The binder covered a mostly strand-built face of a MoaD/ThiS family protein from Maribrevibacterium harenarium, along with neighbouring loops and part of a helix. Exposed aromatic side chains lay there among polar and charged ones. The binder was a nanobody, numbered here sequentially along its chain, as is the target.

Target sequence: MTCVKPLIRVSLSKKPACSPSKGVKVVIGVVPMKINVLFFASAKDVFRCAATDVVLEEACTVLALKQQLASQFDVPLAEVEKLRASIDQDFARDEDLVDPQQHREVALFPPVTGG

Starting nanobody: QVQLVESGGGLVQAGGSLRLSCAASGNIGNIYVWGWYRQTPGSQRELVATIMLSKDDYAGNTNYVDSVKGRFTISGDNAKNTVYLQMSSLKPEDTAVYYCNLKDGGYDGYEPPEYWGQGTQVTVSS

Here is the predicted structure of the unmutated complex.
């Protein structure tokens, strides 16, 4: 069960496909792809759900994705920024890229508390 | 100081089944990824299946290489710190050394600890 507000585009939207003045390639066939975002452990309490889908038109950082999720779910950004992430079950840093053409899943989970 | 102990390999006829097990000893974190890999002589080690688990949630996300989808099932048992690979409808091309892998996401570093088992031979005769 996903718990989302009315759909708001979570994307780094680019201009519509239009002809730039320089001989650049036609932007045809760019298809937005879904990334399944999973919330583990106490991250489920932060977002009040276990999963959501987000549509990405292009790659974005893990940090940018967290910021969009915080806004979309109306959750304090500080609570979301604390979470650790994985991309397709590889543990990831905030600066790593989530690429909708290569990746299918991001998991968010609480940090390990020190000693 | 996590050690992985594999078991369940052996010789089986085509169409048969085996269940591999891998138990972790020592302390692991709250979030982790189990994996099974396999290797034949002269080839690179191949991912077979993974499962991401947390101690709070038993349902994990799984991933499989296409050649084993529908035939192999990965599962975990948090109480036993153990991962399983149920292999069914085995084919001669499944013959390989199977390795258990654990990535422990309980650390705050960018390079989580990764552990490997010693490998167990699976041989599927025609």
């Amino acid at each position: 069960m996903t718990c989302v507000k009315p759909l708001i585009r979570v994307s780094l939207s680019k201009k519509p496909a239009c002809s730039p003045s320089k001989g650049v390639k036609v932007v045809i066939g760019v298809v937005p792809m879904k990334i399944n975002v999973l919330f583990f452990a106490s991250a489920k309490d932060v977002f009040r759900c276990a999963a959501t889908d987000v549509v990405l038109e292009e790659a974005c950082t893990v940090l940018a994705l967290k910021q969009q999720l915080a806004s979309q779910f109306d959750v304090p950004l500080a609570e979301v920024e604390k979470l650790r992430a994985s991309i397709d079950q590889d543990f990831a840093r905030d600066e790593d890229l989530v690429d909708p053409q290569q990746h299918r899943e991001v998991a968010l989970f609480p940090p390990v508390t020190g000693g | 100081q996590v050690q992985l102990v594999e078991s369940g390999g052996g010789l089986v006829q085509a169409g048969g089944s085996l269940r591999l097990s891998c138990a972790a000893s020592g302390n692991i974190g709250n979030i982790y990824v189990w994996g099974w890999y396999r290797q034949t002589p002269g080839s690179q080690r191949e991912l077979v299946a993974t499962i991401m688990l947390s101690k709070d949630d038993y349902a994990g996300n799984t991933n499989y290489v296409d050649s084993v989808k529908g035939r192999f099932t990965i599962s975990g048992d948090n109480a036993k710190n153990t991962v399983y690979l149920q292999m069914s409808s085995l084919k001669p091309e499944d013959t390989a050394v199977y390795y258990c892998n654990l990535k422990d996401g309980g650390y705050d570093g960018y390079e989580p600890p990764e552990y490997w088992g010693q490998g167990t031979q699976v041989t599927v005769s025609s």

At the start, CDR1 and CDR2 rested against the target's Phe40, Gln89, Phe91 and Phe109, while CDR3 reached its Arg84, Asp90, Phe91 and Arg93. All structures and outcomes here came from computational prediction, and none was measured. Each mutant was made from, and compared with, the best design so far, called the working design.

Y110R was best read as a neutral change for predicted binding. In CDR3, Tyr110 had packed against the target's Arg93, and arginine put a like charge there instead. The binder's Gly105 lost its backbone hydrogen bond to target Arg84, while its Asn63 gained a hydrogen bond to target Arg104, perhaps in compensation. Tyrosine stayed.

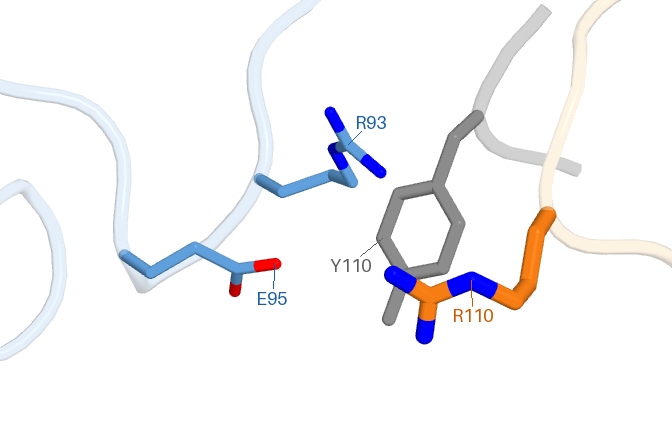
Y110R near target Arg93 and Glu95, with the old side chain gray, the new one orange and the target's residues blue. Here and below, any dashes link polar atoms that lie close in one sampled model; the discussion ignores those that don't recur across predictions.

With D57N, the binder was predicted to rank alongside the working design. Asp57 in CDR2 had formed a salt bridge with the target's Lys44, whereas neutral asparagine found no lasting partner. The bond from binder Asn63 to target Arg104 appeared again. Either it made up the difference or the salt bridge had been worth little, and the change was not kept.

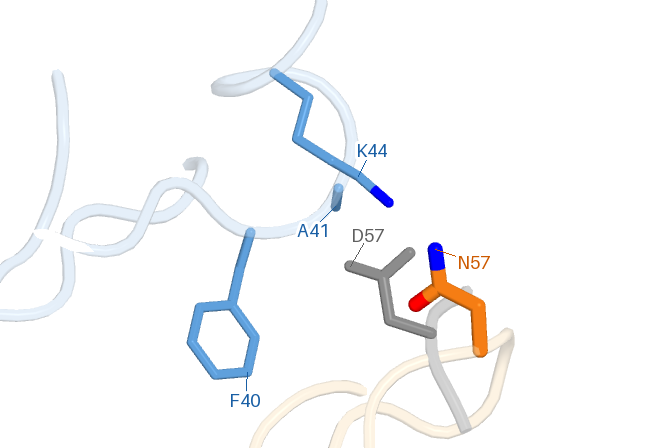
D57N with target Phe40, Ala41 and Lys44.

The T50S change increased the binder's predicted affinity and entered the working design. Both threonine and serine at this CDR2 position hydrogen-bonded to the target's Gln89, so the contacts did not explain the gain. Shedding a methyl group may have let the hydroxyl sit more comfortably.

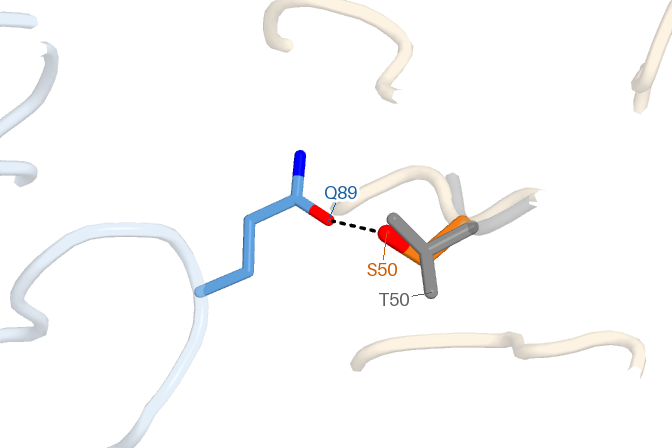
T50S with target Gln89.

G106L probably left the modelled binder holding the target less tightly. Gly106 in CDR3 had only grazed the target's Arg84 and Val112. Leucine packed against Val112, but the binder's adjacent Tyr107 lost its backbone hydrogen bond to Arg84. Glycine permits backbone shapes that leucine resists, which may have mattered more than the added nonpolar contact. It was retained.

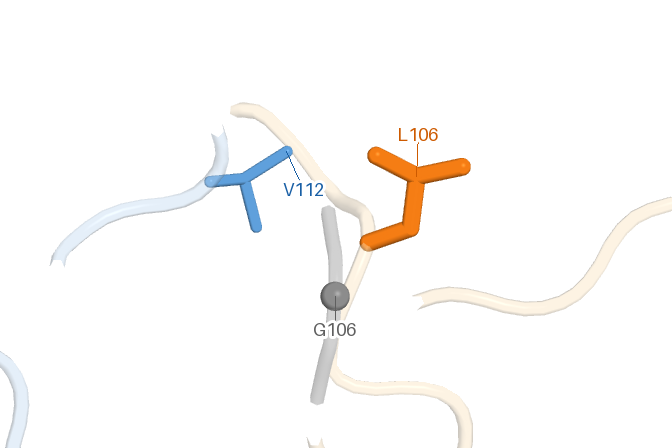
G106L with target Val112.

Predicted binding with K103G worsened sharply. Lys103 in CDR3 had paired its charge with the target's Asp90 and lain against Phe91. Glycine could do neither, and the mutant could not be placed reliably on the target. Lysine stayed, although this change could not separate the value of its charge from that of its packing or its influence on loop shape.

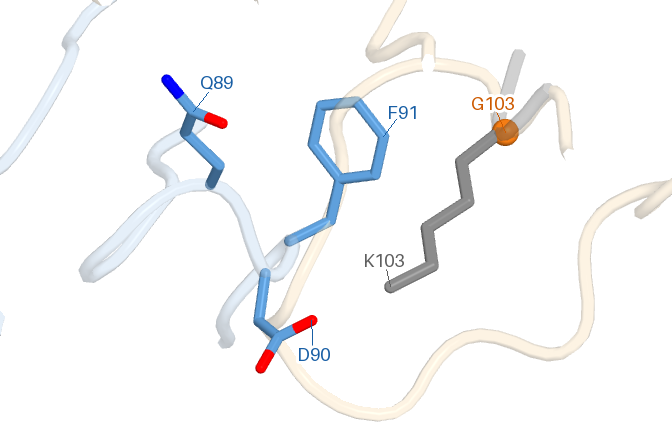
K103G laid onto the earlier design's pose, with target Gln89, Asp90 and Phe91.

The binder bearing M52N fell far short of the working design in predicted binding. Met52 in CDR2 had nestled among the target's Phe40, Gln89, Ala107 and Phe109. With asparagine, no trustworthy binding arrangement emerged. A short, polar amide was presumably a poor match for this largely nonpolar patch, and methionine remained.

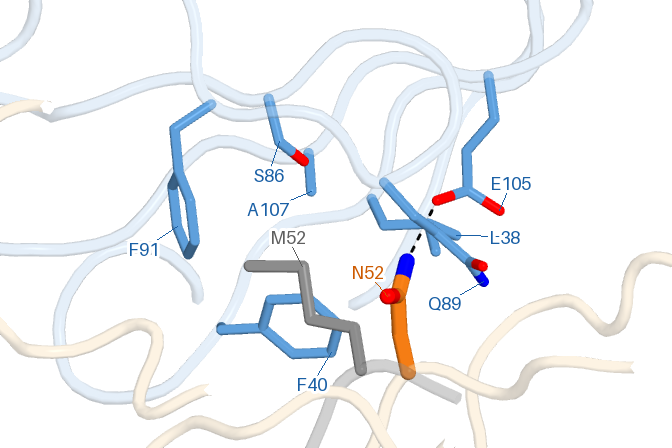
M52N with target Leu38, Phe40, Gln89, Ala107 and their neighbours.

S54R amounted to a large downgrade in predicted binding and was dropped. The small Ser54 of CDR2 had sat against the target's Phe40, and with arginine the binder's placement became uncertain. Arginine can stack on aromatic rings, but here its length or charge may have been too much to accommodate.

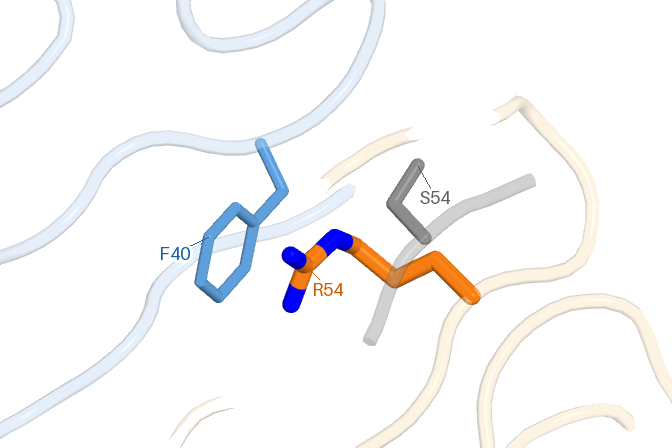
S54R with target Phe40.

With D108K, predicted binding came out about level with the working design. Asp108 in CDR3 had no persistent target contact, and lysine merely brushed the target's Arg84. The binder's Tyr107 gained a hydrogen bond and packing with Arg84, but its Gly105 lost a backbone bond to that residue, and its Lys69 came near the like-charged target Arg104. These shifts may have cancelled out, and aspartate stayed.

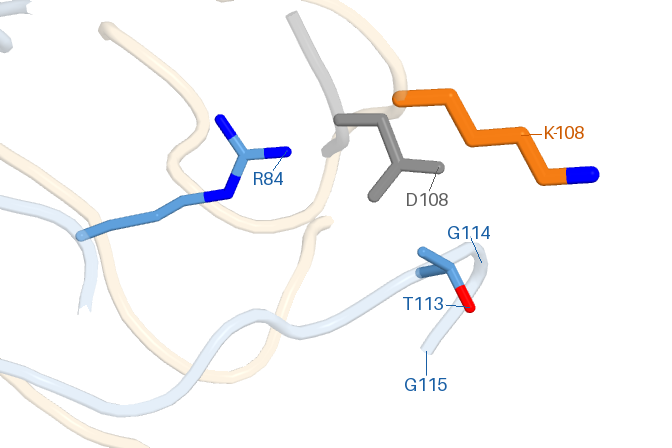
D108K with target Arg84, Thr113, Gly114 and Gly115.

The M52W change greatly decreased predicted affinity and was discarded. Where methionine had fitted against the target's Phe40, Gln89, Ala107 and Phe109, tryptophan left the model without a dependable pose. Together with the asparagine result, this suggested that nonpolar character alone was insufficient, and that the site suited a slim, flexible chain better than a broad, rigid ring.

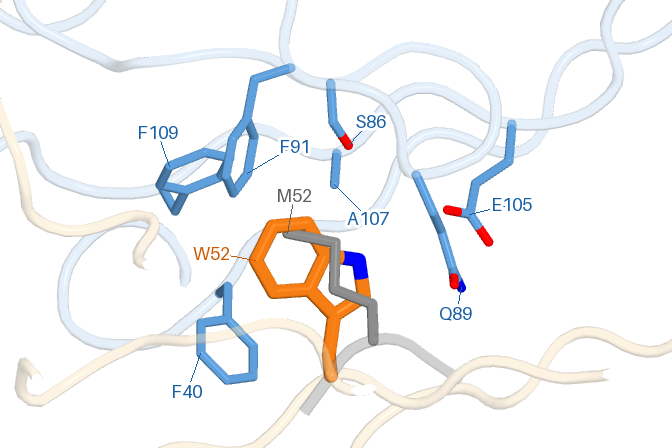
M52W with target Phe40, Gln89, Ala107, Phe109 and their neighbours.

G105F probably left the modelled binder holding the target more tightly, and it was carried forward. Gly105 in CDR3 had offered a backbone hydrogen bond to the target's Arg84. Phenylalanine gave that up and packed against target Ser86, Gln89, Asp90, Phe91 and Phe109. The binder's Val33 and Lys103 stopped packing on Phe91, while its Asp108 settled against target Val112. The ring seemed to fill a space beside the target's aromatics that glycine had left poorly occupied.

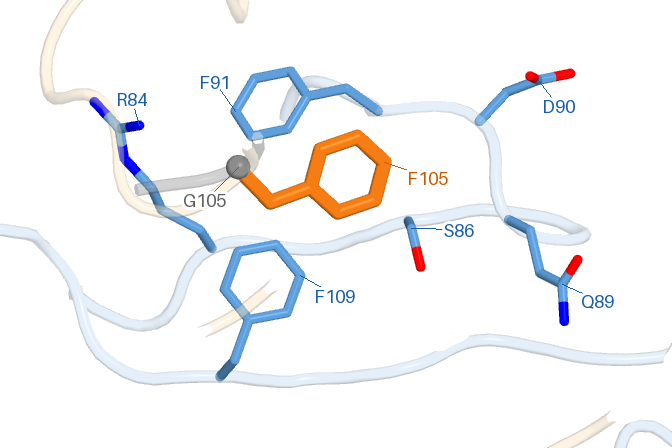
G105F with target Arg84, Ser86, Gln89, Asp90, Phe91 and Phe109.

Predicted binding with P112E deteriorated greatly. The binder's Pro112 in CDR3 had packed against the target's Phe91, and glutamate still did, though binder Asp108 lost touch with target Val112. Those contacts hardly accounted for so large a drop. Proline, which stayed, may have braced the loop, and a carboxylate is a less natural neighbour for an aromatic face.

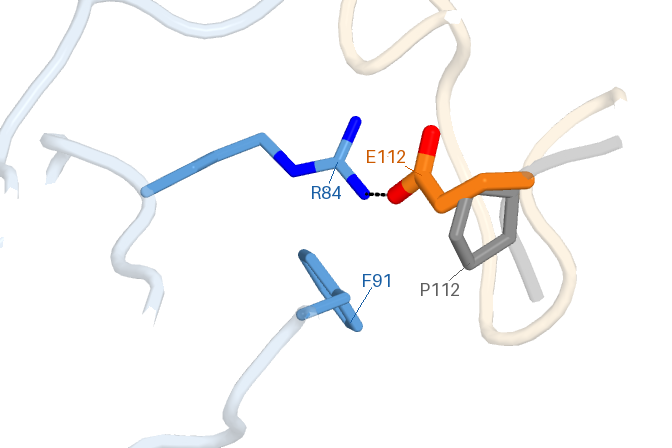
P112E with target Arg84 and Phe91.

The binder bearing Y107F outperformed the working design in the prediction and replaced it. Tyr107 in CDR3 had hydrogen-bonded through its backbone to the target's Arg84. Phenylalanine kept that bond and also packed against Arg84 and Phe91. Without the hydroxyl, which prefers water or a polar partner, the ring could plausibly settle closer to the target.

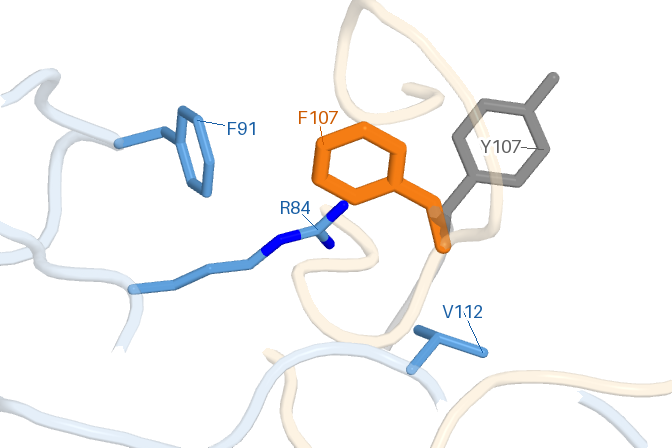
Y107F with target Arg84, Phe91 and Val112.

I31V counted as a neutral change for predicted binding. Isoleucine and valine at this CDR1 position both rested on the target's Phe109, suggesting that the shorter branched side chain was enough to hold the contact. With no gain, Ile31 was left in place.

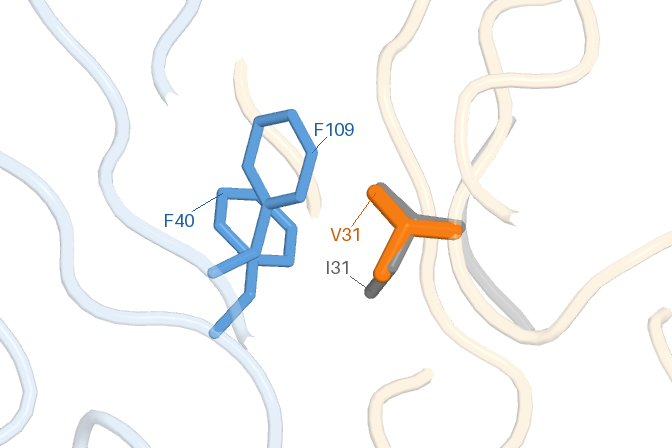
I31V with target Phe40 and Phe109.

With L53P, the binder was predicted to rank far below the working design. Leu53 in CDR2 had only skimmed the target's Phe40, and proline made no stable contact. So faint a contact was unlikely to explain the loss. Proline restricts the backbone and lacks an amide hydrogen, so it may have distorted the stretch carrying the binder's Met52 and Ser54. Leucine was kept.

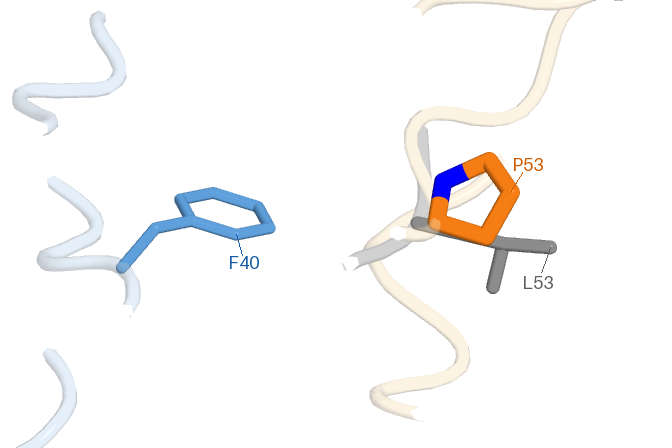
L53P with target Phe40.

The V33I change lowered predicted affinity and was not adopted. Val33 in CDR1 had packed against the target's Gln89, and isoleucine did likewise, so the contacts offered no explanation. The extra carbon may have crowded a spot where the binder's Ser50 and Phe105 also met Gln89.

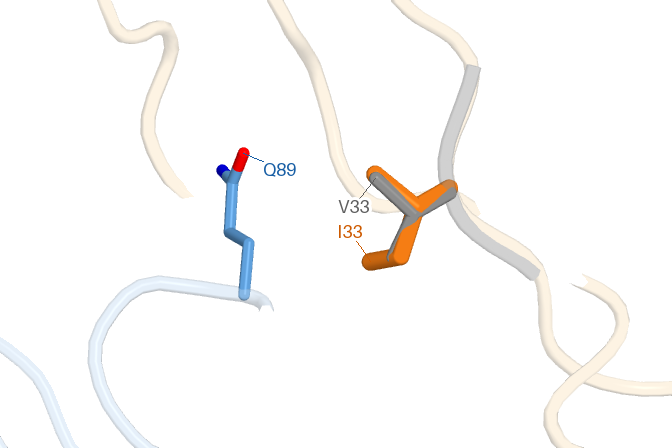
V33I with target Gln89.

I51F probably left the modelled binder gripping the target more tightly, and it joined the working design. Old and new side chains at this CDR2 position made only glancing contact with the target's Gln89. Elsewhere, the binder's framework residue Asn61 gained a backbone hydrogen bond to target Glu105, and its Met52 ceased packing on Gln89. The benefit therefore looked indirect, perhaps from the larger ring adjusting how CDR2 sat.

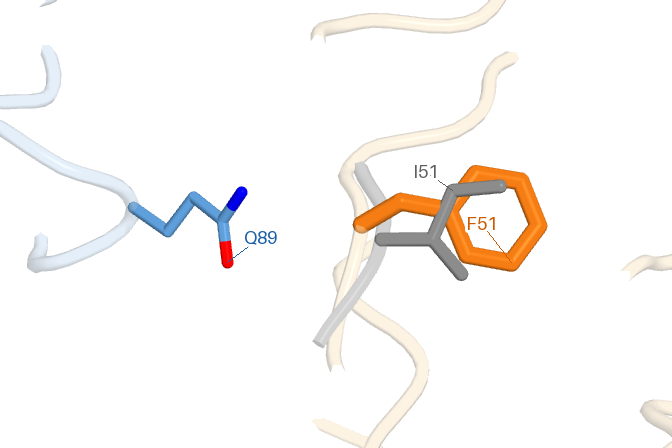
I51F with target Gln89.

The best design overall combined T50S, I51F, G105F and Y107F. Its predicted binding was far better than that of the start, and its interface was modelled with confidence.

Final nanobody: QVQLVESGGGLVQAGGSLRLSCAASGNIGNIYVWGWYRQTPGSQRELVASFMLSKDDYAGNTNYVDSVKGRFTISGDNAKNTVYLQMSSLKPEDTAVYYCNLKDFGFDGYEPPEYWGQGTQVTVSS

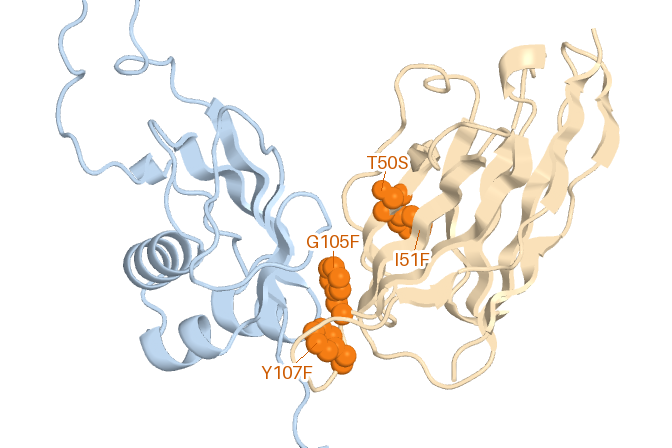
The whole final complex, with the target pale blue, the binder pale orange and the side chains that differ from the start as orange spheres.

The predictions favored close nonpolar cover for the target's Phe40, Phe91 and Phe109. On the binder, that meant phenylalanine at 105 and 107, flexible methionine at 52, proline at 112, and isoleucine or valine at 31. Around the target's Gln89 they favored compact side chains, with Ser50 supplying a hydrogen bond and Val33 the packing, while Phe51 appeared to help indirectly.

Polar contacts surrounded this centre. In the final model, binder Lys103 paired with target Asp90, the CDR3 backbone bonded to target Arg84, and binder Asn61 bonded to target Asn36, Gln89 and Glu105. Binder Asp56 and Glu111 formed salt bridges with target Lys44 and Arg93 respectively, though neither was tested. Binder positions 57, 108 and 110 each tolerated a change of charge without predicted benefit.

The predictions argued against stripping the side chain from binder Lys103, placing a short polar residue or a bulky ring at 52, enlarging Val33 or Gly106, or putting arginine at 54. They also disfavored adding proline at 53 or trading it for glutamate at 112. Added bulk was favored only in particular places, most clearly at 105, where a ring could lie against the target's own aromatics.